# An antibody Fv against the helices of a DUF1844 protein

The starting design was an antibody Fv lying across a mostly helical face of its target, a DUF1844 domain-containing protein. All structures and binding effects described here came from computation, not from measurement.

Target sequence: MSNTPDPENSRTNKTNEAGQEKLAELDRLRNEILSSSPEIVIANHCFGLFELAAIYLSDSPPRLRDATLAIDALAGLAGSIKGRLGEYELEILDGISQLRLAFVQMSTLSTETAKTD

Starting design: VH: EVQLQESGPSLVKPSQTLSLTCSVTGDSITNGYWSWIRKFPGNKLEYMGYIYLDGIKFYHPSLKSRISITRDTSKNQYYLQLNSVTTEDTATYYCASYKGEVWGAGTTVTVSS VL: DIVLTQSPATLSVTPGDSVSLSCRASQSVLHNLHWYQQKSHESPRLLIKYASTLHSGIPSRFSGSGSGTDFTLSINSVETEDFGMYFCQQALPFLNTFGGGTKLEIK

This is the structural model for those sequences.
């Protein structure tokens, strides 16, 4: 999760101190999430899936099967909570539509390149 | 080293279309997202939008009806079009990588009769 | 819509002073808060990403802290090249916004 601190890189001492520090970090993270709008937290996860799909589509050659998995996961997530993402919903749905169009374009270009080569 | 450079007119009349070009050297524009950002008089910054792949574009909601961001991979350039400009569109326009790691030098555009 | 409020609007200091610049979000942006410096007649320069991660090549006298709604950029022992504008940006996907900026100027 992008907002999780990484406690393991700075540990220098005894197991009991590491354990207490980790519990304090988990409490702080939990409280931070609970004080945040769930729409914002979930929209951030949707962006993670969007970025993943876009990365797969941008590879050379495009990783079309992997992109489809990411696009379908994002669309399923957004669809199951339709009407519940507030101000982010229209942008996420627009993003899904654009990913699907880009997928078709990348599929067509891959077929055309193979045909002419 | 990645470098970005804006080019285009410095003066545009109201109701016309503002068209800007960002030339990218040192990397291919097929690698990542590319954005347009503007700075108004008074030091207010506005994120206008970005492009990734020819079909993936996101625009600031207030600009959505009149903005277009496109690219030409053979020239390694991407473009801003802003239709129906008014004096409120007077700003310094920057191209930048999406995460803000590299910026162009900026180009000042005045919208005036 | 997420509004970022930076304070103070202007901060006058002497080189060698240590300073803190504030950015407050109208609602939580988690850790998706970035800091930029813009000197006169230059383009913005990324300093801090994700609230606290120092960008490559940025001097260690710069640091960022905070999460959620309250964020701080700190400069330990201000140098003469540090004077200029500082902007925060929330980069939650789909709805990017910038703060109004803080001007750091020589006293």

Binder residues are marked HC (heavy chain) or LC (light chain), and unmarked residues belong to the target. Numbering runs sequentially along each chain.

In CDR-H2, HC Tyr52 and HC Leu53 lay against target Ser58, while HC Ile56 and HC Phe58 met Phe50. In CDR-L3, LC Pro93 and LC Phe94 covered Phe47. CDR-L1 extended the footprint over Ser36, Ile40, Val41 and Asn44. Each round made swaps in the template, the best design so far.

## CDR-H2 and the light-chain loops

In round 1, HC Tyr50→Asp with HC Leu53→Thr was predicted to be detrimental to binding. The tyrosine had grazed Phe47 and Phe50, and the leucine had rested on Leu57 and Ser58. The variant could not be placed reliably, but more polar side chains plausibly suited these largely nonpolar surroundings poorly.

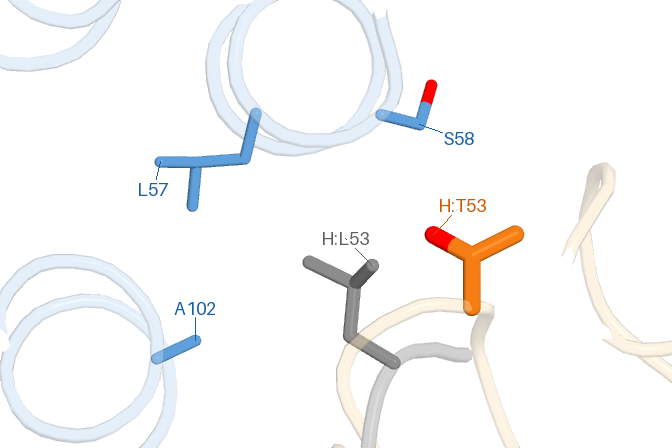
HC Leu53→Thr near target Leu57, Ser58 and Ala102, with the old side chain gray, the new one orange and target residues blue. Dashes in these pictures mark polar contacts in a single prediction; the description keeps to bonds found in a majority of the models.

Round 2 combined LC Leu92→Tyr and LC Phe94→Tyr, and was expected to bind worse than the template. The leucine had touched Ile40, and the phenylalanine had sat among Phe47, Phe50, Glu91 and Ile92. No dependable pose emerged, so crowding or an awkwardly buried hydroxyl remained conjecture.

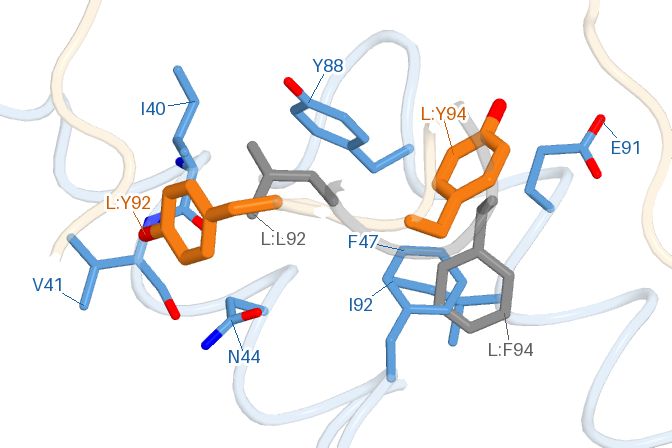
LC Phe94→Tyr and LC Leu92→Tyr, with target Ile40, Asn44, Phe47, Tyr88 and Glu91.

In round 3, HC Tyr52→Ser, LC Ser28→Thr and LC Leu95→Pro rendered the binder far less potent in the prediction. HC Tyr52 had hydrogen-bonded to Ser58 and the Ala54 backbone, LC Ser28 had bonded to Ser36, and LC Leu95 had leaned on Glu87 and Tyr88. The new pose was uncertain, though losing the ring or constraining CDR-L3 could each have hurt.

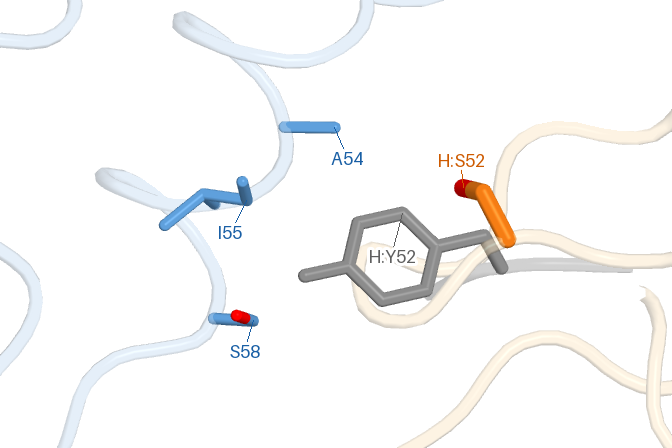
HC Tyr52→Ser, laid onto the earlier design's pose, beside target Ala54, Ile55 and Ser58.

The round 4 variant, HC Gly55→Ala with LC Ser28→Leu, gained predicted affinity and became the template. Where glycine had only skimmed Gln98 and Gln105, the alanine methyl met Leu101 and Ala102. LC Leu28 traded the Ser36 hydrogen bond for contact with Ile33 and Val41 and a backbone bond to Asn44. Added nonpolar contact may have helped, but the whole pose also shifted, bringing LC Leu92 onto Phe47 and taking HC Phe58 off Phe50 and Gly95.

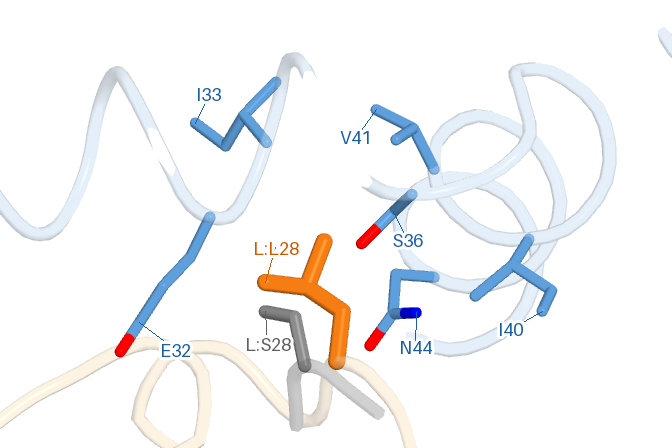
LC Ser28→Leu, with the old binder laid onto the new pose, near target Ile33, Ser36, Val41 and Asn44.

In round 5, HC Tyr52→Trp alone enhanced computed affinity and was kept. In the shifted pose, tyrosine had packed only against Ser58. Tryptophan spread over Glu51, Ala54 and Ile55 and hydrogen-bonded to Ser58, suggesting that this stretch of helix suited a broad ring that also carried a donor.

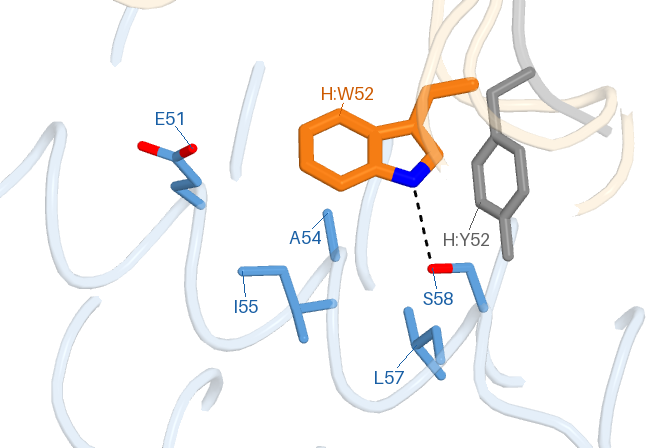
HC Tyr52→Trp beside target Glu51, Ala54, Ile55 and Ser58.

Round 6 introduced HC Ala55→Pro, HC Lys57→Asn and LC Leu95→Ile, together modelled as strongly detrimental. The latter two preserved their contacts, a backbone bond to Gln98 and packing against Phe47 and Tyr88 respectively. Proline, however, lost alanine's close fit on Leu101 and Ala102. HC Trp52 also left Ile55 and HC Ile56 left Phe50, as though CDR-H2 had been distorted.

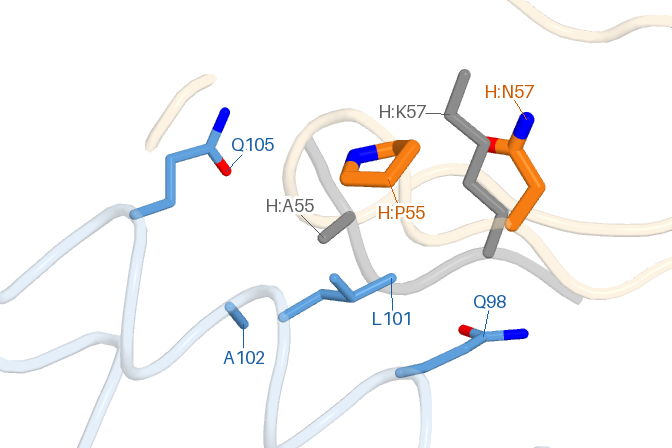
HC Ala55→Pro and HC Lys57→Asn near target Gln98, Leu101, Ala102 and Gln105.

## The aromatic centre and its flanks

With LC Pro93→Gly and LC Phe94→His, round 7 was predicted to bind better than the template, and replaced it. Glycine gave up proline's packing on Phe47 and Phe50, but histidine still covered both rings and added a backbone hydrogen bond to Glu91. LC Leu30 settled onto Ile40 and Val41, while backbone bonds to Asn44 and Glu32 were lost. A more flexible loop and a more polar ring may have fitted this aromatic and acidic border better.

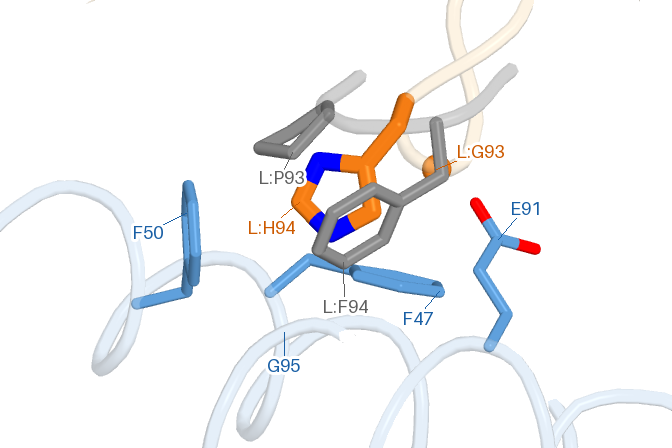
LC Phe94→His and LC Pro93→Gly with target Phe47, Phe50, Glu91 and Gly95.

In round 8, LC Leu30→Lys made the modelled binder far less potent. Leucine had nestled against Ile40, Val41 and Asn44, whereas lysine merely brushed Asn44 and His45. The hydrophobic patch apparently offered little to a charged side chain, and a new contact between LC Leu92 and Ile40 did not compensate.

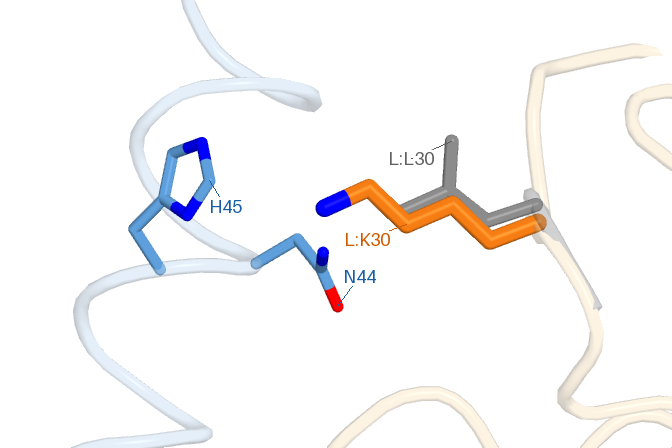
LC Leu30→Lys, with the old binder laid onto the new pose, near target Asn44 and His45.

The round 9 variant, carrying HC Tyr50→Phe, HC Ala55→Phe and LC Gln27→Phe, lost much predicted affinity. HC Phe50 made no lasting contact, and HC Phe55 lay on Ala102 and Gln105 but left Leu101. LC Phe27 replaced a hydrogen bond to Glu87 with packing on that residue and Ile40. HC Trp52 also lost its bond to Ser58, so the new rings perhaps failed to repay the polar interactions given up.

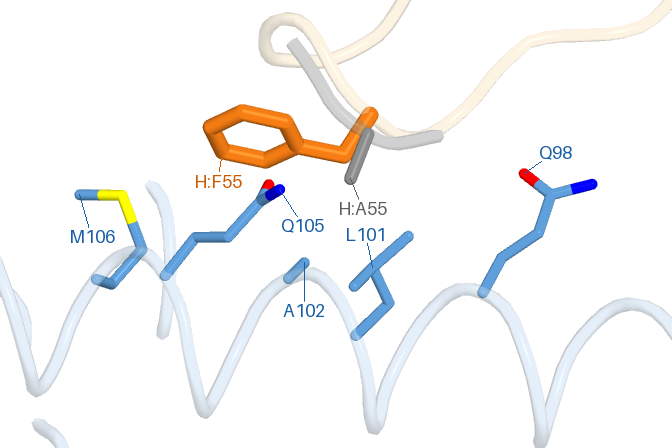
HC Ala55→Phe among target Gln98, Leu101, Ala102, Gln105 and Met106.

In round 10, LC Leu28→Ser, LC His31→Ser and LC Asn96→Ser enhanced computed affinity, and all three were carried forward. The restored LC Ser28 left Ile40 and regained its hydrogen bond to Ser36. Where histidine had hardly reached Glu32, LC Ser31 made both backbone and side-chain bonds to it. LC residue 96 had no stable contact before or after. Small hydroxyl side chains seemed to suit this polar edge, although no swap was tested separately.

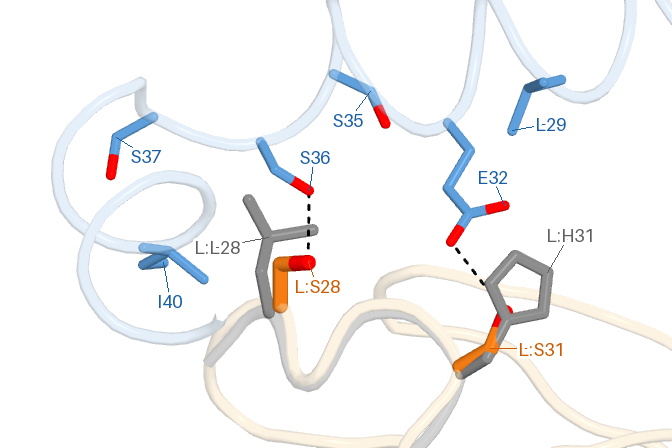
LC Leu28→Ser and LC His31→Ser near target Glu32, Ser36 and Ile40.

## Around the heavy-chain loops

HC Leu53→Phe, in round 11, was predicted to be detrimental. The ring touched the same Leu57, Ser58 and Met106 as leucine, so its bulk reached no new partner. Elsewhere, HC Ile56 gained Leu99 and LC Ser67 bonded to Glu32, while LC Ser31 lost its backbone bond there. These mixed changes did not clearly explain the decline.

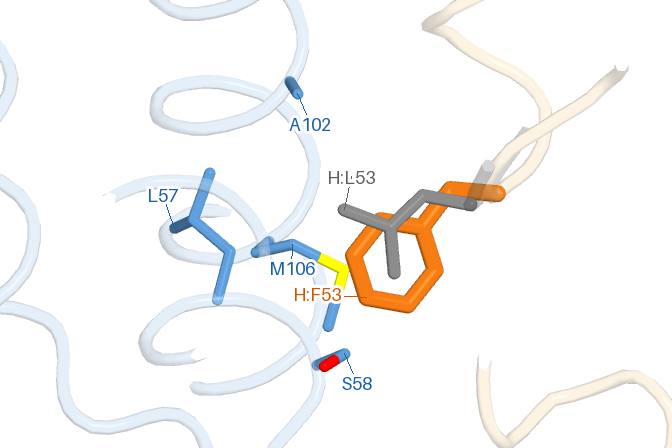
HC Leu53→Phe beside target Leu57, Ser58, Ala102 and Met106.

Relative to the template, HC Asp54→Thr in round 12 was expected to bind worse. Both side chains only grazed Gln105, but the hydrogen bond from HC Tyr98 to Glu51 disappeared. The cost was therefore probably indirect.

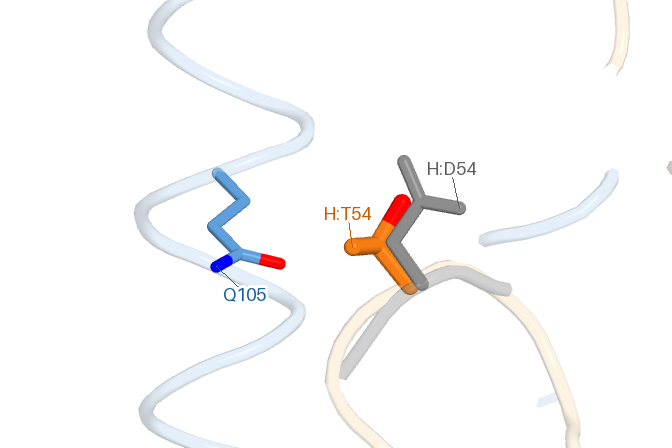
HC Asp54→Thr near target Gln105.

Round 13 paired HC Ala55→Tyr with LC Ser28→Leu, rendering the binder less potent in the model. Tyrosine retained Leu101 and Ala102 and added Gln105, while leucine exchanged the Ser36 hydrogen bond for contact with Ile40. Target Glu51 lost both its bond to HC Tyr98 and its salt bridge with HC Lys99, which may have outweighed the extra packing.

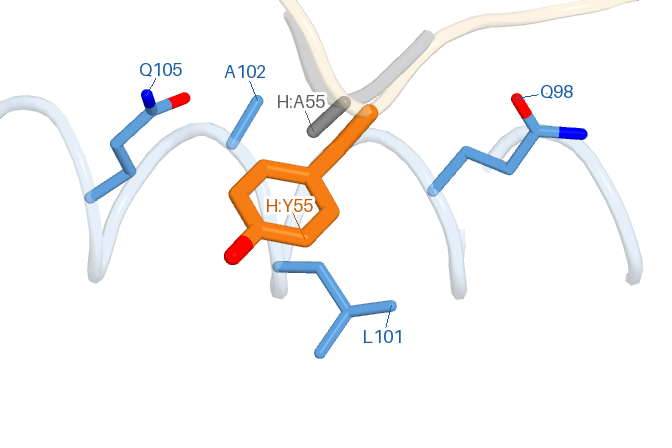
HC Ala55→Tyr with target Gln98, Leu101, Ala102 and Gln105.

The HC Glu101→Ala variant of round 14 kept roughly the predicted affinity of the template. Neither side chain engaged the target steadily, consistent with a CDR-H3 position outside the interface. The swap was not retained.

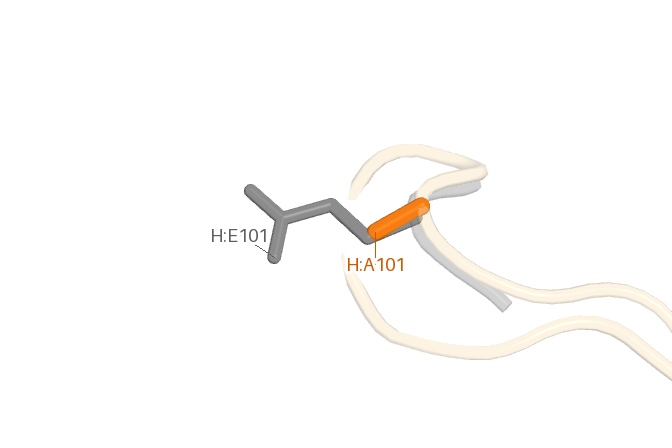
HC Glu101→Ala, with no target residue close enough to be drawn.

## Contacts across both chains

In round 15, HC Trp52→Thr with LC Leu30→Glu sharply reduced computed affinity. No trustworthy pose was obtained. Threonine was presumably too small to replace the indole across Glu51, Ala54 and Ile55, and glutamate put a charge where leucine had covered Ile40 and Val41.

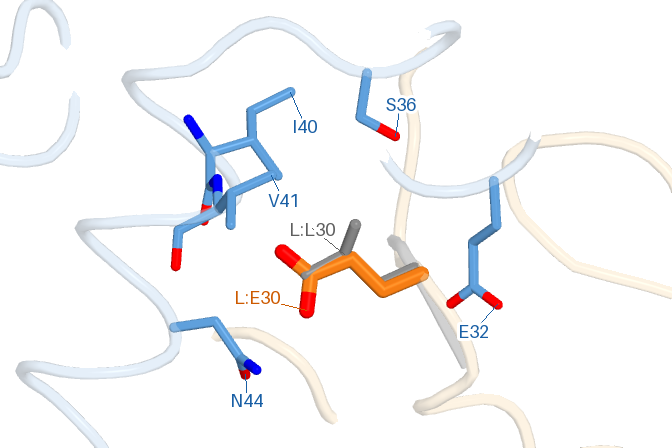
LC Leu30→Glu, laid onto the earlier design's pose, near target Glu32, Ile40, Val41 and Asn44.

For binding, HC Phe58→Thr with LC Asn32→Gln in round 16 was modelled as detrimental. Phenylalanine had spanned Phe50, Asp94 and Gln98, but threonine scarcely reached Gln98. Glutamine lost asparagine's hydrogen bond to Asn44, perhaps because the extra methylene misplaced its amide. Either loss could have accounted for the result.

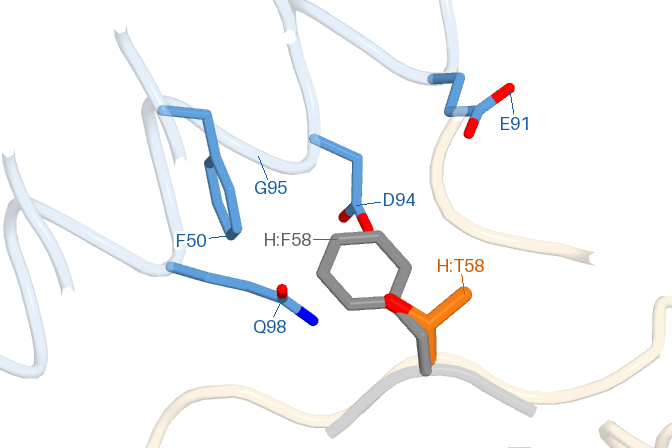
HC Phe58→Thr among target Phe50, Asp94, Gly95 and Gln98.

In round 17, HC Leu53→Phe with LC Gly93→Trp was predicted to bind far worse than the template. The phenylalanine added contacts with Ala54 and Ala102, yet the new tryptophan only skimmed Ala43, Phe47 and Glu91. HC Trp52 lost its bond to Ser58, and HC Tyr98 and HC Lys99 lost their links to Glu51. Since HC Leu53→Phe alone had cost less, bulk at LC position 93 probably added to the damage.

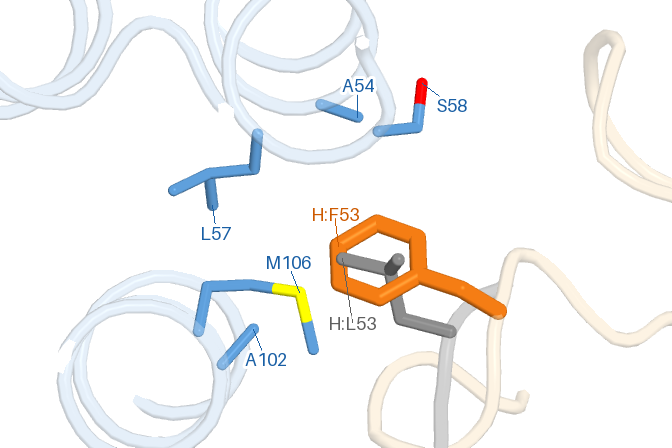
HC Leu53→Phe with target Ala54, Leu57, Ser58, Ala102 and Met106.

## The whole interface

The round 10 template was the best design overall, with a confidently modelled interface and far better predicted binding than the start. It carried HC Tyr52→Trp, HC Gly55→Ala, LC His31→Ser, LC Pro93→Gly, LC Phe94→His and LC Asn96→Ser.

Final design: VH: EVQLQESGPSLVKPSQTLSLTCSVTGDSITNGYWSWIRKFPGNKLEYMGYIWLDAIKFYHPSLKSRISITRDTSKNQYYLQLNSVTTEDTATYYCASYKGEVWGAGTTVTVSS VL: DIVLTQSPATLSVTPGDSVSLSCRASQSVLSNLHWYQQKSHESPRLLIKYASTLHSGIPSRFSGSGSGTDFTLSINSVETEDFGMYFCQQALGHLSTFGGGTKLEIK

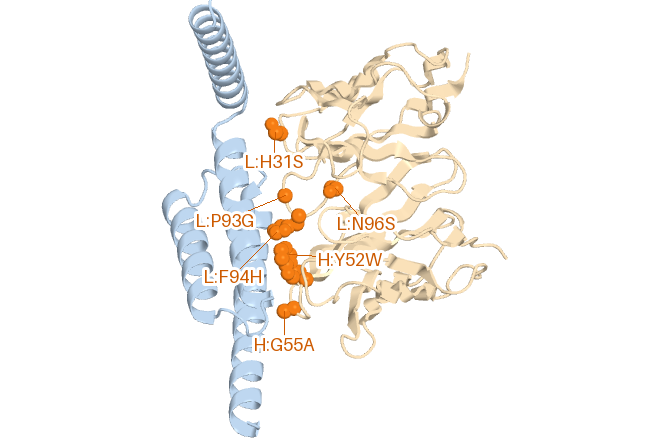
The final complex, with the target pale blue, the binder pale orange and side chains that differ from the start as orange spheres.

On the heavy chain, the predictions favored a broad, hydrogen-bonding ring at HC 52 against Ala54, Ile55 and Ser58, leucine at HC 53 against Leu57 and Met106, and a small alanine at HC 55 against Leu101 and Ala102. At the centre, they favored HC Ile56, HC Phe58 and LC His94 around Phe50, with the histidine also meeting Phe47 and Glu91 and a glycine beside it at LC 93. Along CDR-L1, they preferred hydrophobic LC Leu30 on Ile40 and Val41, flanked by short polar residues at LC 28, 31 and 32 bonding to Ser36, Glu32 and Asn44.

The predictions disfavored charge at LC 30, a ring at HC 53 and threonine at HC 54. On the weaker evidence of combined swaps, they also argued against small residues at HC 52 or HC 58, proline or aromatics at HC 55, and tryptophan at LC 93. Extra packing was not favored when it came with the loss of the polar links to Ser58 or Glu51.